User: The target is a bacterial secondary thiamine-phosphate synthase enzyme: MNVFDAVMRTSTITLKVRSQTSPEFIDITDKIEECIESSGVLNGIVVVFSRHTTAAIVIQENEPLLLDDFTNLLNNIASSDANYGHNDFDVRTVHMHENECPNGHSHCQHLTLGSSESIPVIDGKMPLGKWQRVFMVELDGEKAQQVGYREVVVQLLGQA

The starting nanobody is: EVQLVESGGGVVQPGGSLRLSCAASGFPFSIYDMYWYRQAAGIERELIASITSRGSTYYVDSVKGRFTISRDNSENTMYLQMNSLRAEDTGLYYCASANPVNFDPRNPPIDYWGQGTLVTVSS

Folding the sequences together gives this model.
Amino acid sequence: MNVFDAVMRTSTITLKVRSQTSPEFIDITDKIEECIESSGVLNGIVVVFSRHTTAAIVIQENEPLLLDDFTNLLNNIASSDANYGHNDFDVRTVHMHENECPNGHSHCQHLTLGSSESIPVIDGKMPLGKWQRVFMVELDGEKAQQVGYREVVVQLLGQA
Amino acid sequence: EVQLVESGGGVVQPGGSLRLSCAASGFPFSIYDMYWYRQAAGIERELIASITSRGSTYYVDSVKGRFTISRDNSENTMYLQMNSLRAEDTGLYYCASANPVNFDPRNPPIDYWGQGTLVTVSS
């Protein structure tokens, strides 16, 4: 098939990801690879997008001691013990819910990590380096327990 | 449009057998986990069996050893072979599917439901 005969396609799958703690680094790389394979896209891009302001998407090494280091870093950047205006339930009126939990730290941590990763797809695969894994990072375990899961959108755009 | 269409239900005597089928379309079947749920009169739907995209199975105790779940990814179809049927197996059997991450297989976050097929076990 030459370029003029190629069909551009999209494929979208939403993953429901359960978390139990925060911060929790949940490796979703294999699920993304399954989405790519089922899509038939050979060359293009995959977008991995968290629908939540307290669950992030990052690419990093899946090494248990390093994940502990990341947990310490997040706590140093935005400690759960610090004061946050978002947690001041006597003052806050916008987007209040009945069972609010103090999660200002989770939002601040999320701001430093981000909501999405965009990864090339080449010959039907992500060209990840040997140690690169794609994580959803749960930053607010209490909110995740209220909902039961987090939603991560995996969207492909490319040629077959 | 996603469709899960169950078939194979009917009336059978105790000790008999039935084979249920669930034909799937509109989603990438081969990467989804598949489930059978059962609903008896006056009771909430209960999970009875599951099979992952990779073929790993789970059964509740009440059907273990009597029921066998299987799948054929080339036909986009899941099956439930039900042997040694009992009166308490009577109910509406639903096909369901999900693509969960990090879930207990006993409590999946179902994405799609079928309409159900009725199984009646009567003497």

Where do they meet?

Advisor: At a target strand, Ile13 to Arg18, and a helix carrying Lys31, Glu34, Cys35 and Ser38. The binder's CDR3 pairs with the strand and reaches target Tyr149, while CDR1 and CDR2 meet the helix. Numbering is sequential along each chain, not an antibody scheme. Structures and outcomes alike come from comparing computed models, not from measurement.

User: What does the first step, Y32F+R54N+N99F, do?

Advisor: It is expected to help, and becomes the reference, the best design so far. In CDR3, Phe99 trades a hydrogen bond to target Lys31 for packing against Ile13, Leu15, Lys31 and Cys35. In CDR1, Phe32 rests on target Ile13, which tyrosine only grazes. Covering this largely nonpolar patch may outweigh losing CDR2's salt bridge to target Glu34.

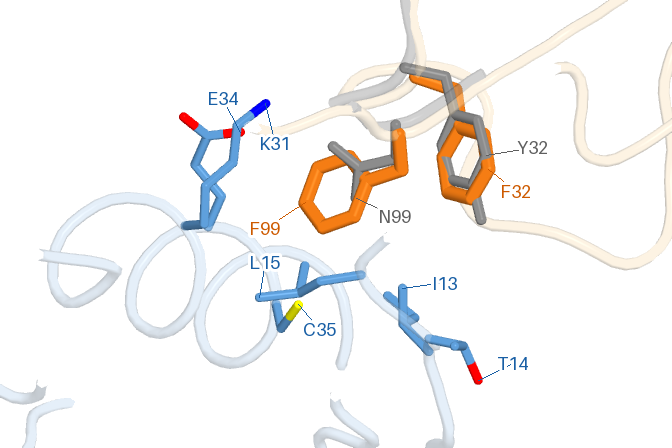
N99F and Y32F, old side chains gray and new orange, with target Ile13, Leu15, Lys31 and Cys35 in blue. Here and below, any dashes link polar atoms that lie close in one sampled model; the discussion ignores those that don't recur across predictions.

User: And F99Y+N102V+P109A, all in CDR3?

Advisor: This is expected to hurt badly. No reliable pose emerges, so explanations are tentative. Tyrosine brings a hydroxyl to the nonpolar patch, valine cannot make Asn102's hydrogen bond to the target Arg18 backbone, and alanine offers target Lys16 and Tyr149 less surface.

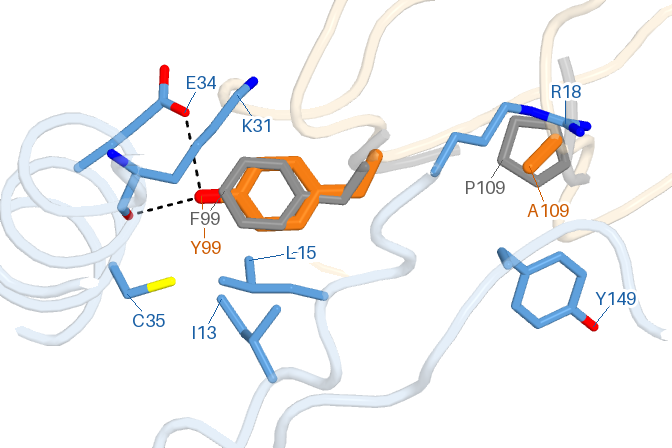
F99Y and P109A, with target Ile13, Leu15, Lys31 and Tyr149.

User: What about I31H+V101D+D104E?

Advisor: These edits are expected to hurt greatly, leaving the binder's placement uncertain. In the reference, Val101 lies against target Leu15, Val17 and Lys31, where burying a charge could be costly. Binder Ile31 also touches the helix, whereas Asp104 has no lasting contact.

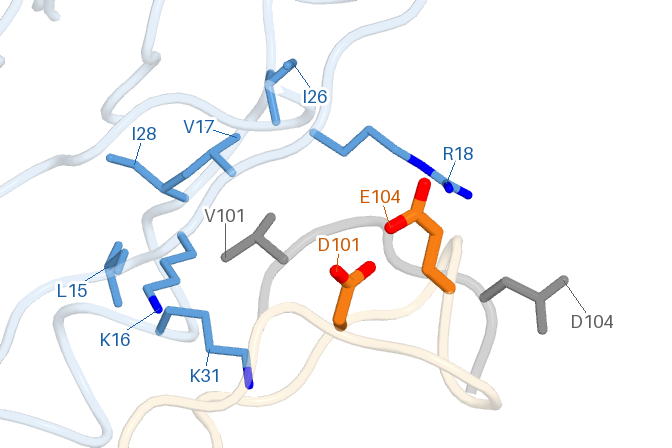
V101D and D104E overlaid on the reference pose, with target Leu15, Val17 and Lys31.

User: How does F99L fare alone?

Advisor: Here it is expected to hurt. Leucine keeps target Leu15 and Lys31 but loses Ile13 and Cys35, and binder Phe32 and Pro100 lose contacts too. The smaller side chain seems to fill the patch less well in this setting.

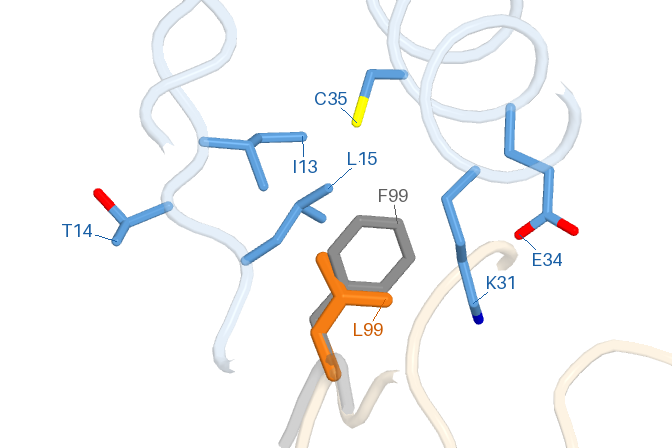
F99L, with target Ile13, Leu15, Lys31 and Cys35.

User: And P109T?

Advisor: It is expected to hurt. Threonine touches target Lys16 and Tyr149 just as proline does, so its own contacts don't explain why. Elsewhere, binder Phe32 loses target Ile13 and binder Phe103 loses target Val17.

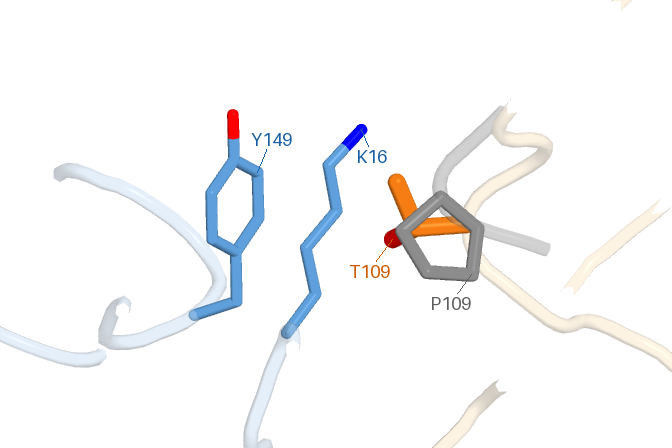
P109T, with target Lys16 and Tyr149.

User: What comes of F32W+F99L+F103Y?

Advisor: The combination is expected to hurt severely. Binder Trp32 has no stable contact, and Leu99 again covers less. Binder Phe103 lies against target Lys16, Val17, Arg18 and Tyr149, but tyrosine merely brushes Arg18, perhaps because its hydroxyl fits poorly.

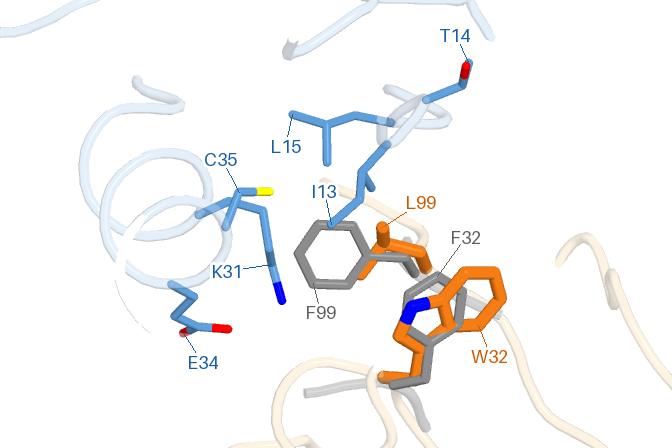
F99L and F32W, with target Ile13, Leu15 and Lys31.

User: What about P28L+F32Y+F99S?

Advisor: This step is expected to hurt a great deal. Ser99 gains a backbone hydrogen bond with target Lys16 but gives up the ring's packing, while CDR1's Leu28 and Tyr32 only skim the target. New contacts from binder Ile31 and Ser53 apparently cannot make up for this.

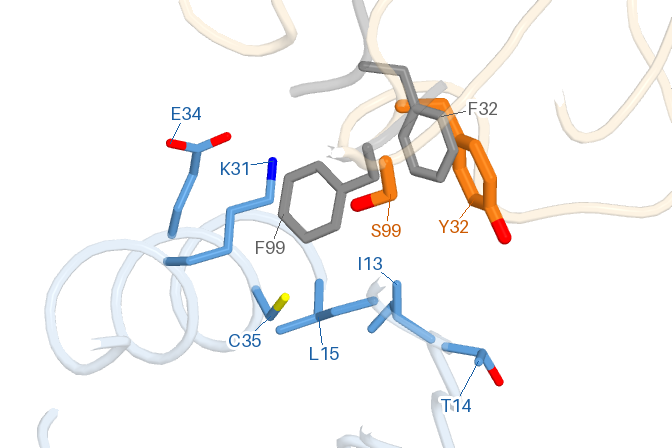
F99S and F32Y, with target Ile13, Leu15 and Cys35.

User: And I31M+F32W+N102D?

Advisor: Together they are expected to hurt sharply, and the model finds no dependable arrangement. Larger CDR1 residues might crowd target Ile13 and the helix, and aspartate cannot donate Asn102's hydrogen bond to the target backbone.

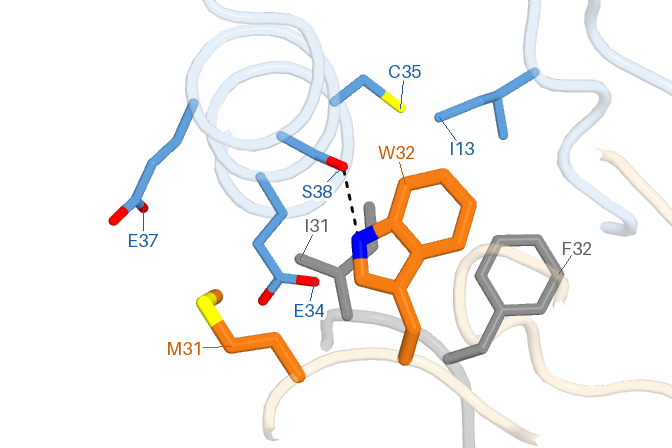
I31M and F32W, with target Ile13, Glu34 and Ser38.

User: How about V101W+F103V+P109Q?

Advisor: That is expected to hurt heavily, with no trustworthy pose to inspect. Tryptophan may be too bulky where Val101 pairs with the backbone of target Lys16 and Arg18, and the other edits replace both binder rings resting on target Tyr149.

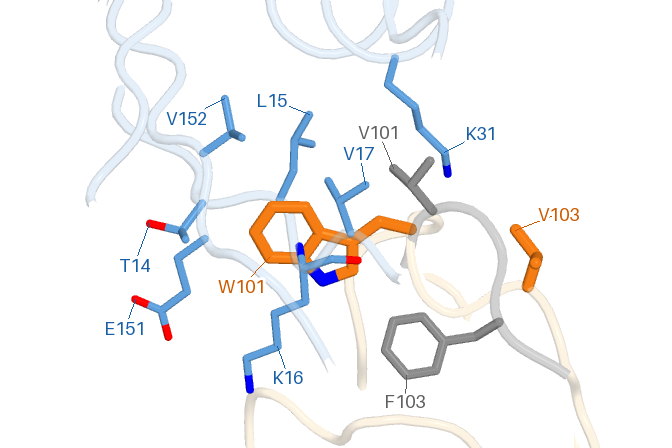
V101W and F103V overlaid on the reference pose, with target Leu15, Lys16 and Val17.

User: What does F99W do?

Advisor: It is expected to hurt. Tryptophan keeps phenylalanine's partners and adds target Thr14, Val154 and a backbone bond with Lys16. The contacts don't explain the result, and touching more residues need not mean a better fit.

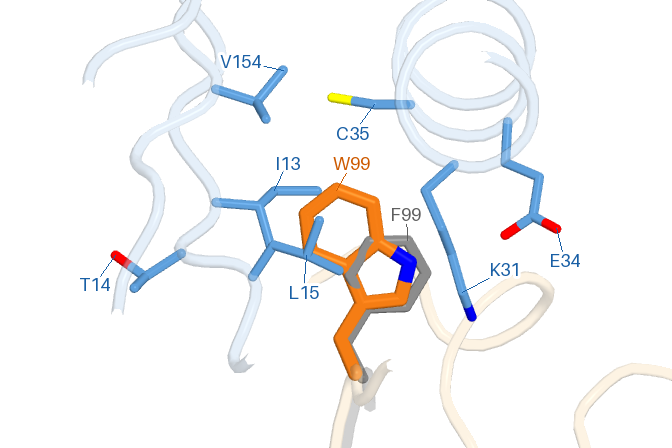
F99W, with target Ile13, Thr14, Leu15 and Val154.

User: And N54R+P100Q+P109T?

Advisor: This set is expected to help, and becomes the reference. Gln100 keeps the backbone bond to target Lys31 and adds packing on Lys16, Arg54 grazes target Glu34, and Thr109 keeps proline's partners. Target Lys16 gains a backbone bond with binder Phe99 and loses one with binder Ile110. Replacing proline may let CDR3 settle along the strand. Since P109T alone is unfavorable, the gain probably involves one or both other edits.

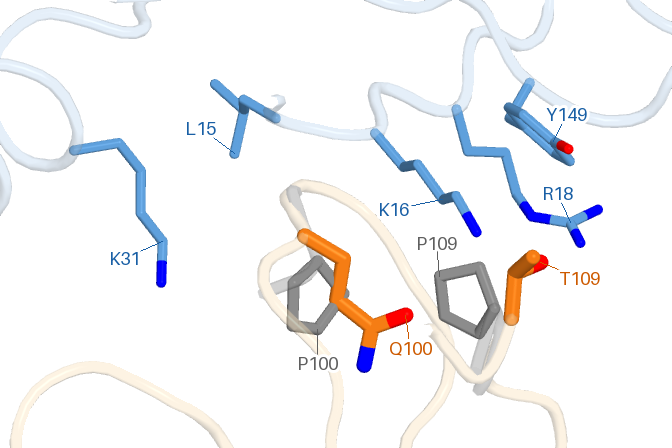
P109T and P100Q, with target Lys16, Lys31 and Tyr149.

User: What about I31Y+Q100Y+V101M?

Advisor: These are expected to hurt badly, and the binder cannot be placed with confidence. Each side chain grows, possibly crowding the target helix and disturbing the strand pairing.

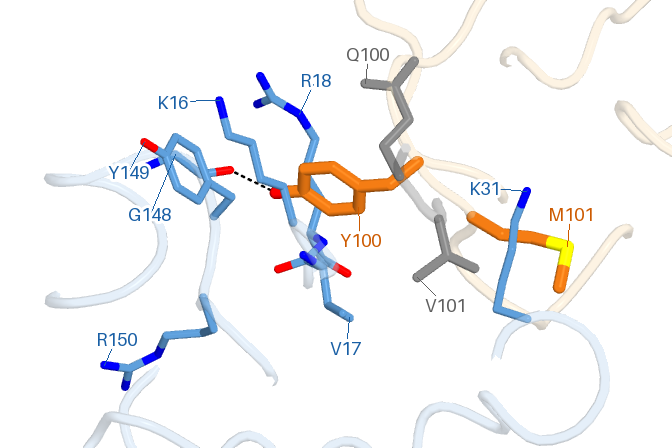
V101M and Q100Y, with target Lys16, Val17, Arg18 and Lys31.

User: And I31M+F32Y+R54K?

Advisor: The step is expected to hurt. Met31 retains isoleucine's contacts with target Glu34, Cys35 and Ser38, but Tyr32 hardly reaches target Ile13, and Lys54 loses arginine's light touch on target Glu34. Either loss could contribute.

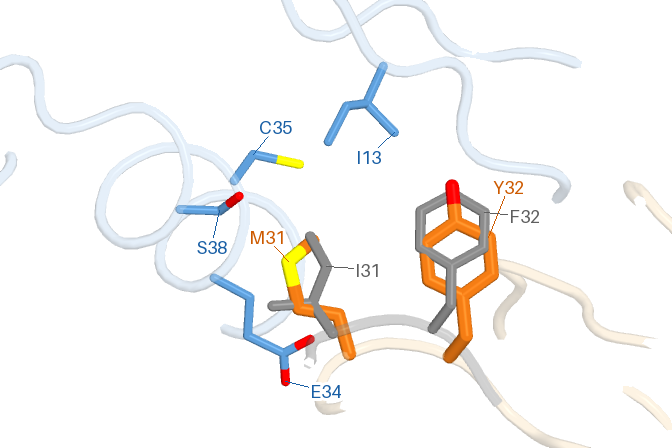
I31M and F32Y, with target Ile13, Glu34, Cys35 and Ser38.

User: How does I31H+N102W+F103W fare?

Advisor: It is expected to hurt greatly, and the pose is unresolved. Adjacent tryptophans may not fit around target Arg18, and histidine puts a more polar group against the helix.

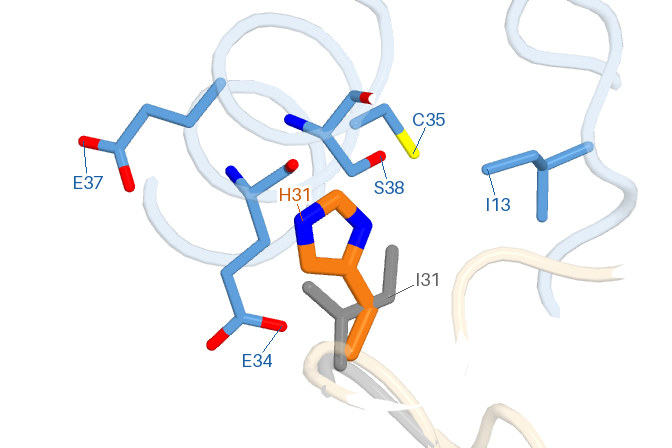
I31H overlaid on the reference pose, with target Glu34, Cys35 and Ser38.

User: What about F99L on the current reference?

Advisor: Now it is expected to help, and it is carried forward. Leu99 gives up target Lys31 and Cys35, keeps Ile13 and Leu15, and adds hydrogen bonding to Lys16. Binder Ile31 takes over target Ile13 from binder Phe32, and both Ile31 and Ser53 gain hydrogen bonds to target Lys31. The smaller residue may let CDR1 and CDR2 approach the helix. The same edit is unfavorable before N54R+P100Q+P109T, so its value depends on its surroundings.

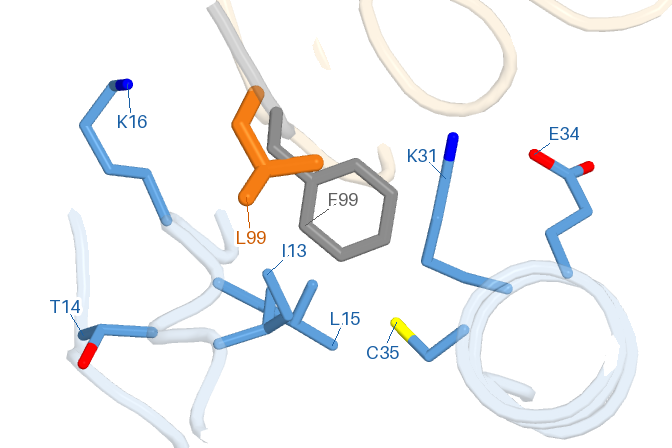
F99L, with target Ile13, Leu15, Lys16 and Lys31.

User: And I31H+S53D+R54N?

Advisor: This is expected to hurt severely. In the reference, Arg54 now forms salt bridges with target Asp30 and Glu34, which asparagine loses. Asp53 trades serine's hydrogen bonds for a salt bridge with target Lys31, but nearby Glu34 probably repels it. His31 stays on the helix but loses target Ile13 and Cys35.

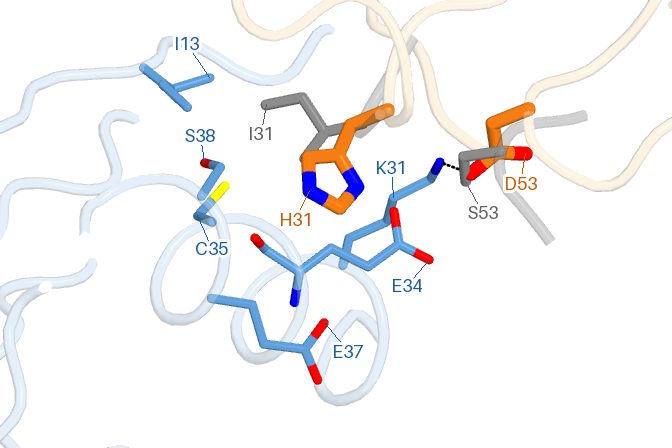
I31H and S53D, with target Ile13, Lys31, Glu34 and Ser38.

User: Which design is best overall?

Advisor: The current reference, predicted to be far better than the start, with a confidently modelled interface. It carries Y32F+N99L+P100Q+P109T, with Arg54 restored: EVQLVESGGGVVQPGGSLRLSCAASGFPFSIFDMYWYRQAAGIERELIASITSRGSTYYVDSVKGRFTISRDNSENTMYLQMNSLRAEDTGLYYCASALQVNFDPRNPTIDYWGQGTLVTVSS

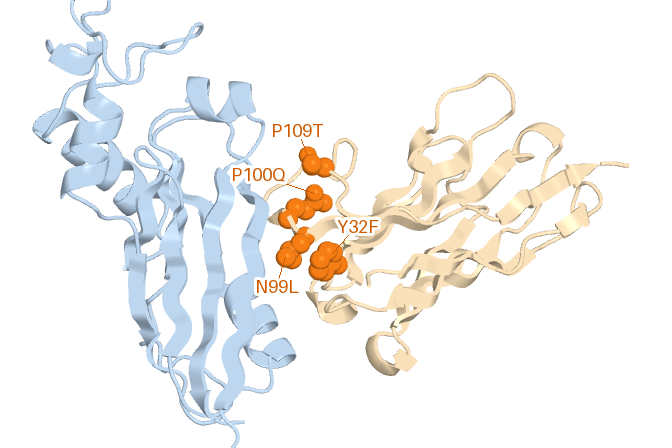
The final complex, target pale blue and binder pale orange, with side chains that differ from the start as orange spheres.

User: What does this target want from a binder?

Advisor: The predictions favor a CDR3 that pairs its backbone with target Lys16 and Arg18 and covers the nonpolar surface alongside. That suggests leucine or phenylalanine at binder position 99, depending on context, compact Val101, a hydrogen bond donor such as Asn102, and Phe103 against target Val17 and Tyr149. Binder Gln100 and Thr109 flank target Lys16, whose charge pairs with binder Asp111.

At the helix, they favor nonpolar Ile31, small, neutral Ser53 and positive Arg54 on the binder, the last facing target Asp30 and Glu34.

They disfavor tryptophan at binder position 99, and combinations with bulk or charge at 101, replacements at 31, 102 or 103, tyrosine or tryptophan at 32, or an acid at 53. Only positions 99 and 109 are edited alone, so the other preferences are inferences from contacts and grouped edits.